User: The target is YmcA, a cell fate regulator from Bacillaceae: MAYSKEEILNKVEEITNRLDQLEEVERYKALEARLNENQKVKDLIEEIKKLQKQAVNLQAYGKVNAVKEIDQKIDAIQAEIDAIPIVDEFKSTQVVVNDLLQTLMSNIDVKVNEKFRAIE
The starting nanobody is: ELQLVESGGGLVQAGGSLTVSCAASGRFFIAYYLGWSRQAPGKERELVAGIKNSGRAYYADSVKGRFTISRDNAKNTLYLQMNSLKPEDTAMYYCAAGWLSSGGYRDLESYEYWGQGTQVTVSG

The predicted pose of the binder on its target:
Amino acid sequence: MAYSKEEILNKVEEITNRLDQLEEVERYKALEARLNENQKVKDLIEEIKKLQKQAVNLQAYGKVNAVKEIDQKIDAIQAEIDAIPIVDEFKSTQVVVNDLLQTLMSNIDVKVNEKFRAIE
Amino acid sequence: ELQLVESGGGLVQAGGSLTVSCAASGRFFIAYYLGWSRQAPGKERELVAGIKNSGRAYYADSVKGRFTISRDNAKNTLYLQMNSLKPEDTAMYYCAAGWLSSGGYRDLESYEYWGQGTQVTVSG
């Protein structure tokens, strides 16, 4: 089936918008790489991992108060990580990438629903 | 980037059980709070369960006592064990993640990244 001129122009615009969205994905990847190299973030993440393992073990033995104390320590470390400027940049880029993925998922859902309506 | 891939969905009889999984790629898995949302046809998306990096969990009232969320931080994997399934549980189930948000694991709007979903259909 041949597309009309208008349909072709709409496809070109769609492709151009998708190329711009790829720049945001590349920015996300670059920030992730910088974050992976940040030793302070890496150390804090490893501390959370150690605490989480302790919490899982203590939960298995029913140590409710000890688990609560570890949860509070993890929350404090999370707050410390969140205060690091590179983390804040990473989070904002993550939001942009997530919005792009949600748009793609919505377009897929519309096409699937159109097929189901045609069957009904 | 963080990628979330769900699996384990399918058709199950009412009263049955099913486990869905979410494989995550990315270095900072432990720093994310994770969750499961679902969306049935004609309904709004609903947060079913959420879990902090400490293992502390939240459950929607509609699934409390029947569903169990868990995470394996060594394998970067999130699980949802669904027991005593009802036809009302039929939905597309989405794995979700958010970063460093106080209390965010309990709030659908705080989840910033989603997978593509896995269908769970409960018949009978």
């Amino acid at each position: 089936m041949a597309y009309s001129k208008e349909e072709i122009l709409n496809k070109v615009e769609e492709i151009t918008n998708r190329l711009d969205q790829l720049e945001e994905v590349e920015r996300y990847k670059a920030l992730e790489a910088r974050l992976n190299e940040n030793q302070k973030v890496k150390d804090l993440i490893e501390e959370i991992k150690k605490l989480q393992k302790q919490a899982v073990n203590l939960q298995a033995y029913g140590k409710v108060n000890a688990v609560k104390e570890i949860d509070q320590k993890i929350d404090a470390i999370q707050a410390e990580i969140d205060a690091i400027p590179i983390v804040d940049e990473f989070k904002s880029t993550q939001v942009v990438v997530n919005d792009l993925l949600q748009t793609l998922m919505s377009n897929i859902d519309v096409k699937v629903n159109e097929k189901f309506r045609a069957i009904e | 980037e963080l990628q979330l891939v769900e699996s384990g969905g399918g058709l199950v009889q009412a009263g049955g059980s099913l486990t869905v999984s979410c494989a995550a790629s990315g270095r900072f898995f432990i720093a994310y709070y994770l969750g499961w949302s679902r969306q049935a046809p004609g309904k709004e998306r609903e947060l079913v369960a959420g879990i902090k990096n400490s293992g502390r969990a939240y459950y929607a009232d509609s699934v409390k006592g029947r569903f169990t969320i868990s995470r394996d931080n060594a394998k970067n994997t999130l699980y949802l064990q669904m027991n005593s399934l009802k036809p009302e549980d039929t939905a597309m189930y989405y794995c979700a993640a958010g970063w460093l948000s106080s209390g965010g694991y309990r709030d659908l709007e705080s989840y910033e990244y989603w997978g593509q979903g896995t269908q769970v259909t409960v018949s009978g």
Where is the site?

Model: It spans YmcA helices that mix hydrophobic residues, such as I45, I48 and F90, with polar ones, such as D71, Q78 and Q94. All structures and outcomes here are computed, not measured. Numbering is sequential along each chain, and the starting nanobody, which has no reliable pose, is our working design.

User: Is it correct to say that F28N+I30E outperforms it?

Model: No, it is predicted to underperform. Two hydrophobic CDR1 residues turn polar, plausibly removing surface that could be buried, though neither pose is trustworthy.

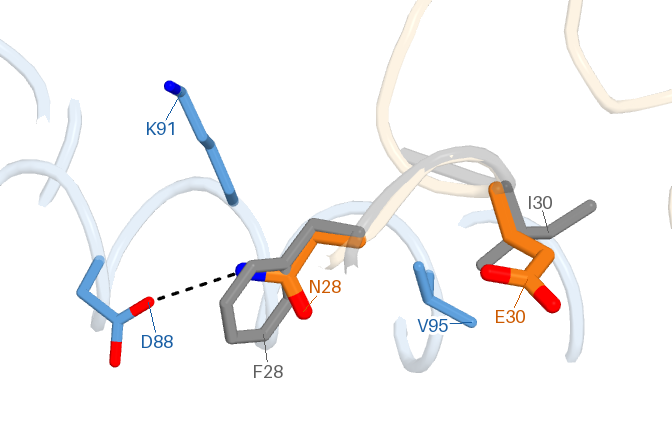
F28N+I30E near target D88, K91 and V95 (blue), with old side chains gray, new ones orange and the old binder overlaid on the new pose. These views use one predicted model apiece and draw its polar contacts as dashes; the description keeps to bonds found in a majority of the models.

User: True or false: E112D weakens binding.

Model: False; predicted binding barely shifts. This CDR3 residue shortens but stays acidic, and the pose remains uncertain.

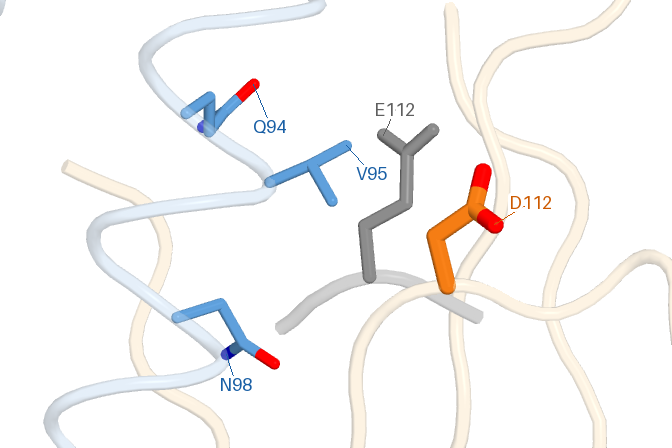
E112D beside target Q94, V95 and N98.

User: Does K52S+S54T bind better?

Model: No, it is predicted to bind worse. CDR2 loses a positive charge and gains a branched side chain, but there are no dependable contacts to explain the result.

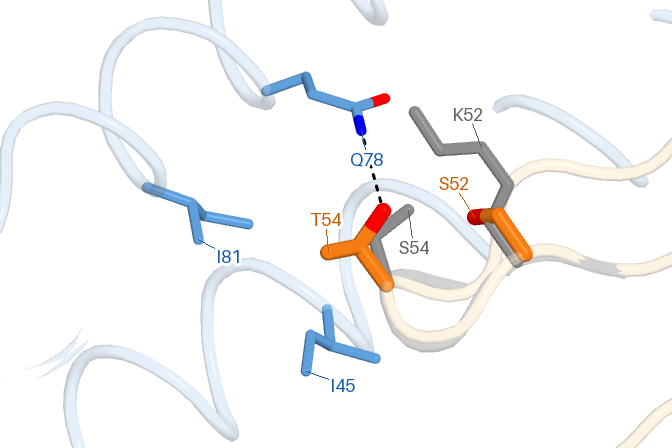
K52S+S54T near target I45, Q78 and I81, old binder overlaid.

User: Does Y111R outperform the working design?

Model: No, predicted performance is on par. Trading a CDR3 aromatic ring for a positive charge leaves the pose unresolved.

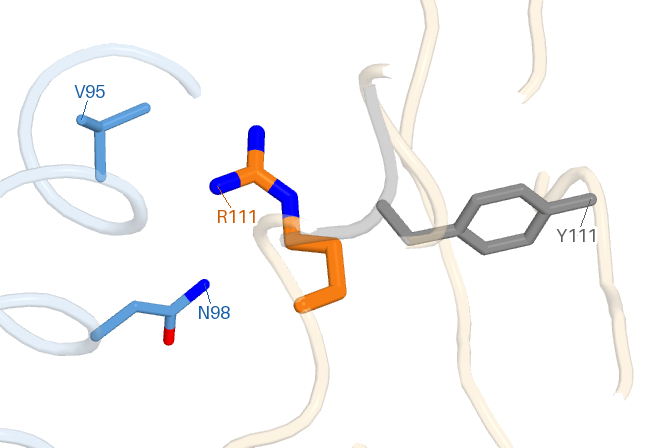
Y111R near target V95 and N98, old binder overlaid.

User: True or false: L100F+E112D weakens binding.

Model: False, predicted binding strengthens, and this becomes the working design. A pose emerges in which CDR3's F100 rests against target Q78 and D82, while D112 grazes target N98. Since E112D alone did little, the new ring probably drives the gain.

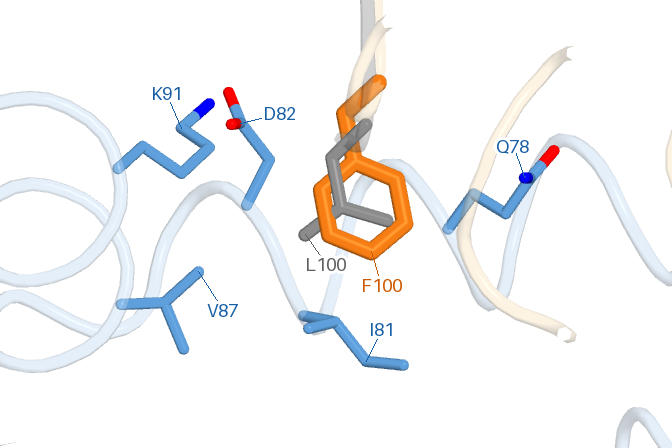
L100F beside target Q78, I81 and D82.

User: Does A31L improve binding?

Model: Yes, predicted binding goes up, and the change is kept. Leucine preserves this CDR1 position's backbone hydrogen bond to target Q78 and reaches target I45 and I81, although binder I30 leaves I45. It likely covers a hydrophobic patch that alanine is too short to reach.

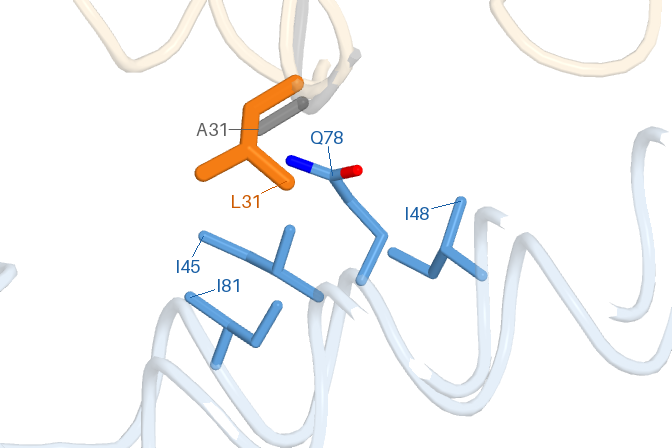
A31L among target I45, I48, Q78 and I81.

User: Is it correct that W99E+Y113T outperforms the working design?

Model: No, it is predicted to do far worse. In CDR3, W99 hydrogen-bonds to target D82 and lies against V87, F90 and K91, whereas glutamate meets only K91 and Q94. Binder T113 keeps target N98 but loses Q94. Either lost ring could matter.

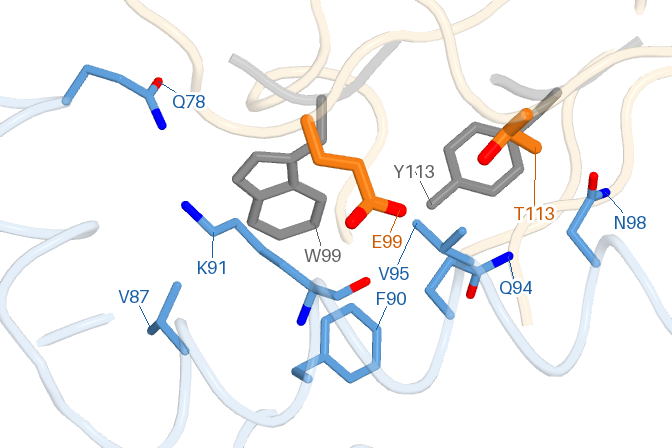
W99E+Y113T with target V87, F90, K91, Q94 and N98.

User: True or false: I30F makes a weaker binder.

Model: True, it is predicted to be weaker. Phenylalanine keeps isoleucine's contacts with target I48 and K49 and adds Q52, to which binder N53 gains a backbone hydrogen bond. However, binder L31 loses target I81, so the extra bulk may disturb neighbouring packing.

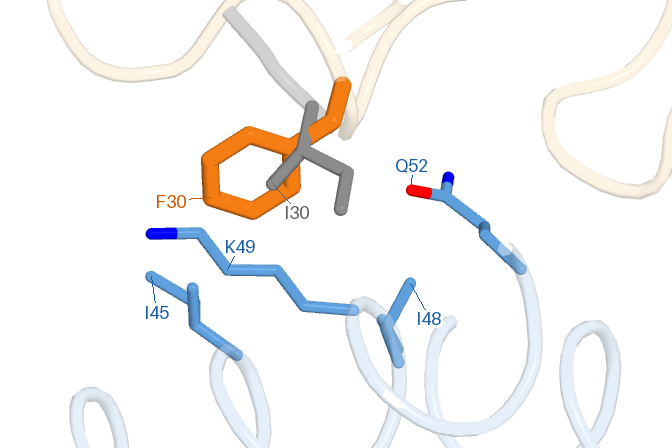
I30F beside target I45, I48, K49 and Q52.

User: Does N53R+G103D bind better?

Model: No, predicted binding is far worse. Beforehand, N53 in CDR2 hydrogen-bonds to target Q78, and G103 in CDR3 has no steady partner; afterwards, no reliable pose remains. Arginine's bulk or the loss of glycine's flexibility could be responsible.

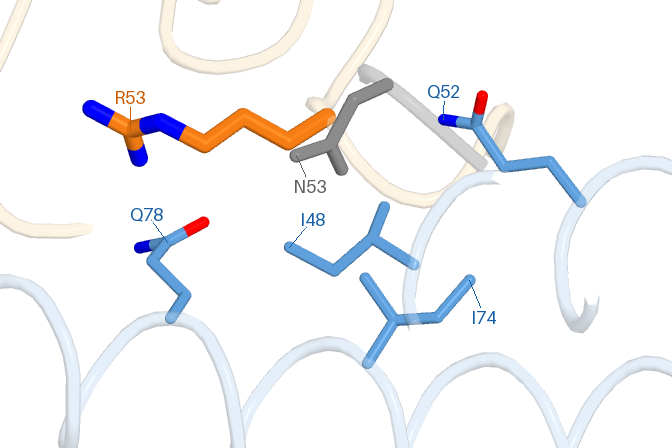
N53R near target Q52, I74 and Q78.

User: Does Y32Q+W99T outperform the working design?

Model: No, it falls far behind in the predictions. Binder Y32's hydrogen bond to target Q94 fades to a glancing touch, and T99 retains only target K91 of tryptophan's partners. Contacts also shift elsewhere, with binder F28 losing target N36. Both smaller residues plausibly give up useful anchoring.

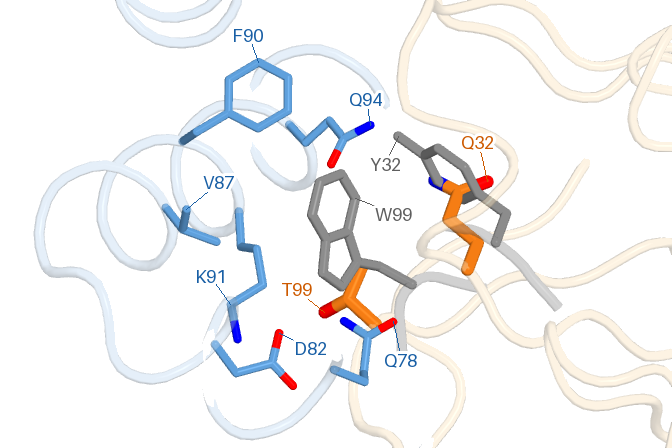
Y32Q+W99T with target D82, F90, K91 and Q94.

User: True or false: I30V+F100Y weakens binding.

Model: True, modelled binding weakens. The shorter V30 keeps target K49 but loses I48. Binder Y100 gains a hydrogen bond to target D75 and keeps Q78, but leaves A79 and D82. The new bond apparently fails to offset the lost packing.

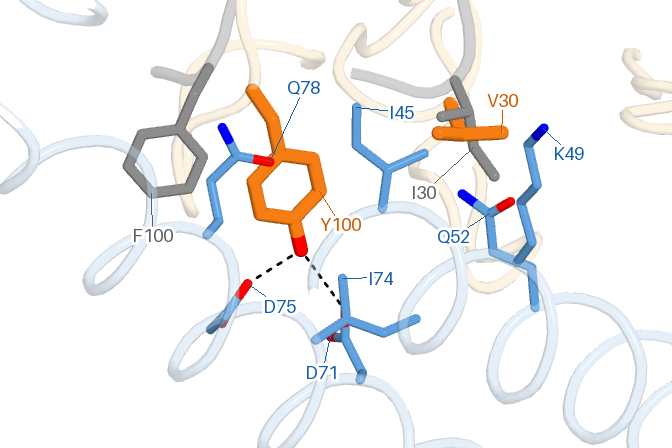
I30V+F100Y with target K49, D75 and Q78.

User: Does S54W+D112S improve binding?

Model: No, predicted binding drops steeply. Binder S54 hydrogen-bonds to target D71, and D112 has a backbone hydrogen bond to target N98, but the variant cannot be placed confidently. Tryptophan may not fit serine's space, though neither change is isolated.

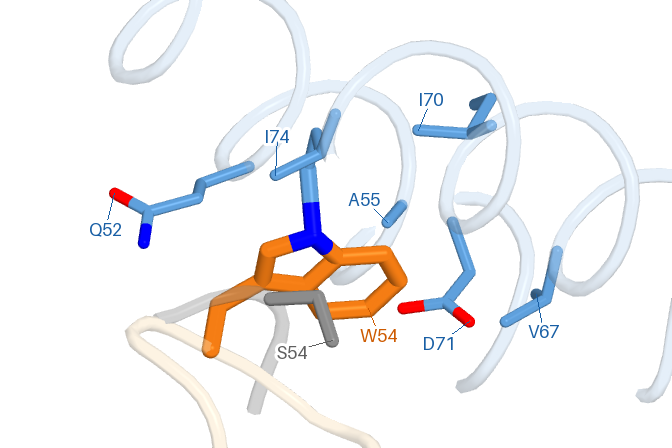
S54W near target A55, D71 and I74.

User: Is it correct that W99F+L108E outperforms the working design?

Model: No, it is expected to underperform. Phenylalanine keeps target K91 but loses V87, F90 and the bond to D82, which needs tryptophan's ring NH. Binder position 108 has no steady contact either way, so W99F is the likelier cause.

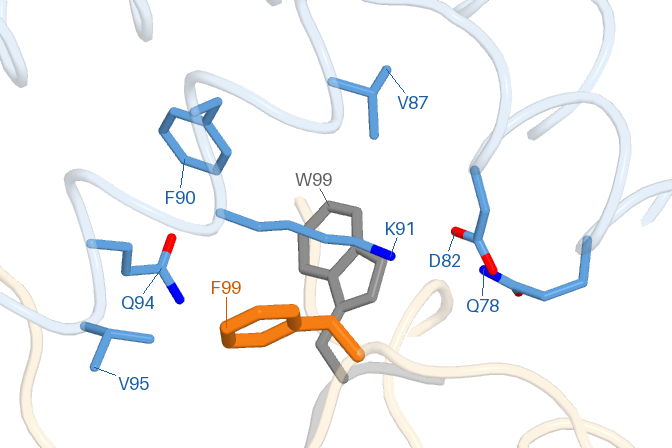
W99F among target D82, V87, F90 and K91.

User: True or false: F28I+I30V weakens binding.

Model: True, computed binding weakens. Binder I28 keeps target L35 and F90 but loses N36 and I45, while V30 trades target K49 for I45. Binder E1 gains a backbone hydrogen bond to target E32, but the smaller pair probably covers this surface less well.

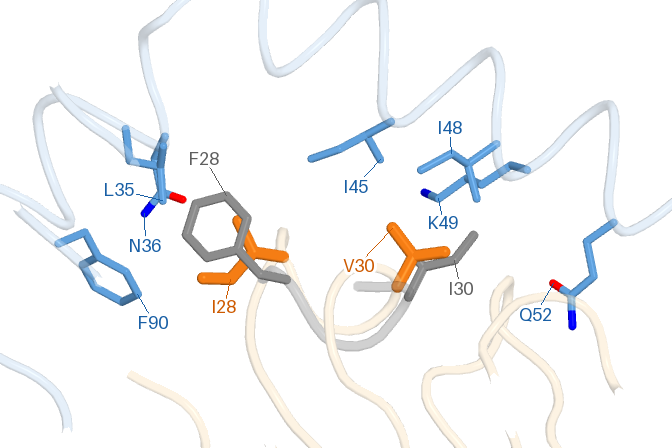
F28I+I30V with target L35, N36, I45, I48 and F90.

User: Does N53R+F100L bind better?

Model: No, it is predicted to bind far worse. Binder R53 still hydrogen-bonds to target Q78, but L100 loses the ring's contacts with target Q78, A79 and D82, and binder L31 leaves target I81. Lost packing, crowding by arginine or both may explain it.

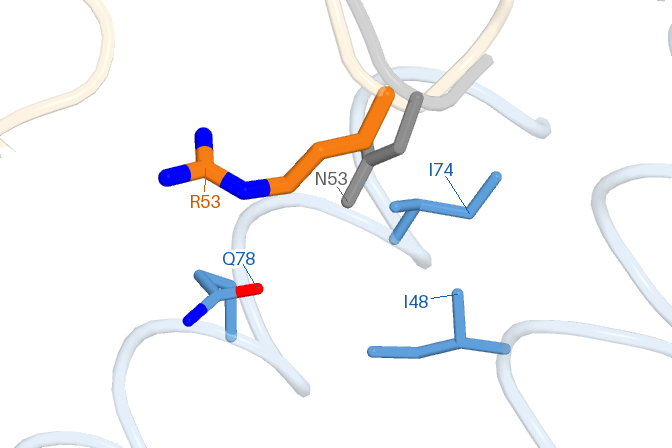
N53R beside target I48, I74 and Q78.

User: Does F100K+D112Y outperform the working design?

Model: Yes, it is predicted to, and both changes are kept. Binder Y112 retains the backbone hydrogen bond to target N98, packs against Q94 and N98, and hydrogen-bonds to Q94. Binder K100 gives up phenylalanine's packing and only brushes target K91 and V95. Some contacts lapse elsewhere, including binder F28 with target I45. Tyrosine may outweigh these losses, but no variant separates the two changes.

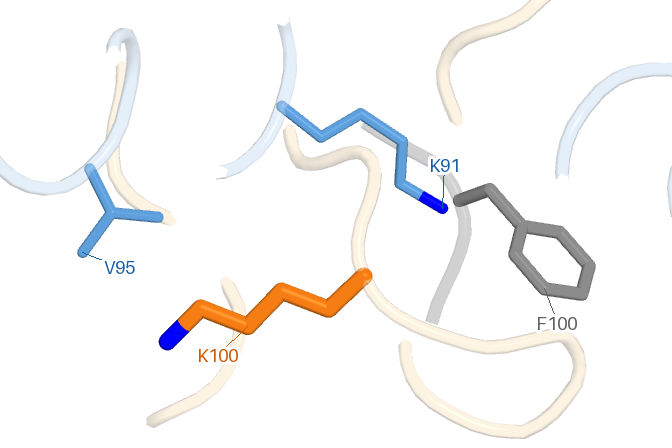
F100K near target K91 and V95, old binder overlaid.

User: True or false: S54T+Y112E weakens binding.

Model: True, predicted binding becomes far weaker. Binder T54 keeps serine's contacts with target D71 and I74, although binder R56 loses D71. Binder E112 merely skims target V95 and N98, so losing tyrosine's packing and hydrogen bonds seems the likelier cause.

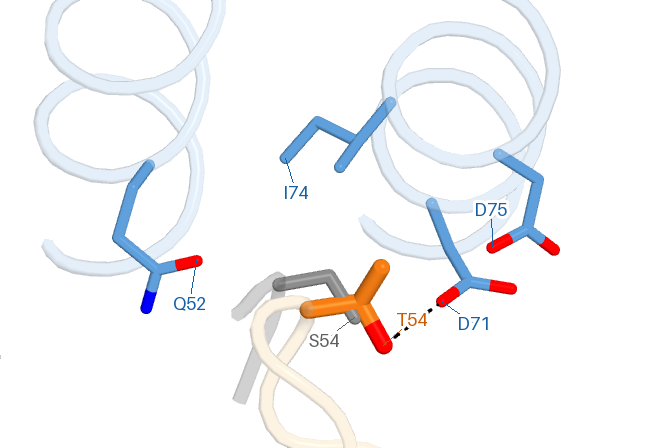
S54T beside target D71, I74 and D75.

User: Which design ranks best overall?

Model: The one carrying A31L+L100K+E112Y relative to the start. It has a confident modelled interface and is predicted to bind far better than the starting nanobody: ELQLVESGGGLVQAGGSLTVSCAASGRFFILYYLGWSRQAPGKERELVAGIKNSGRAYYADSVKGRFTISRDNAKNTLYLQMNSLKPEDTAMYYCAAGWKSSGGYRDLESYYYWGQGTQVTVSG

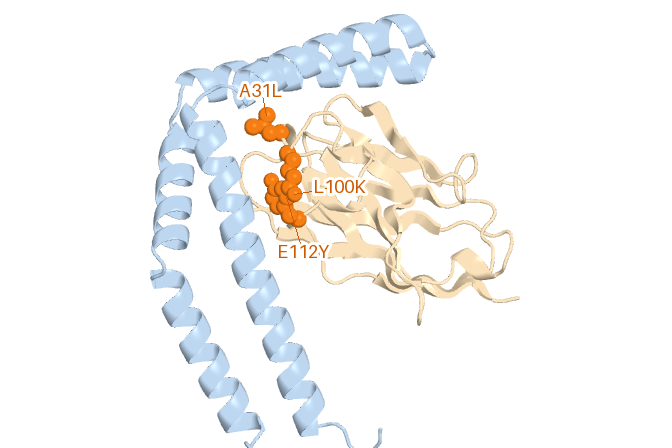
The whole complex, with YmcA pale blue, the binder pale orange and side chains that differ from the start as orange spheres.

User: What does this target want from a binder?

Model: The predictions favor hydrophobic CDR1 side chains of suitable size: F28 against target L35 and N36, I30 against target I48 and K49, and L31 against target I45 and I81. In CDR2 they favor polar partners, with K52 forming salt bridges to target D71 and D75, and the compact N53 and S54 hydrogen-bonding to target Q78 and D71 respectively. They also favor aromatics that can hydrogen-bond: W99 to target D82, and Y32, Y112 and Y113 to target Q94. Binder position 100 can do without a ring, at least alongside Y112.

The predictions disfavor variants that shrink binder positions 28 and 30 or make them polar, enlarge 30, 53 or 54, or replace W99 or Y112. Most of that evidence comes from paired changes, so each position's individual share remains uncertain.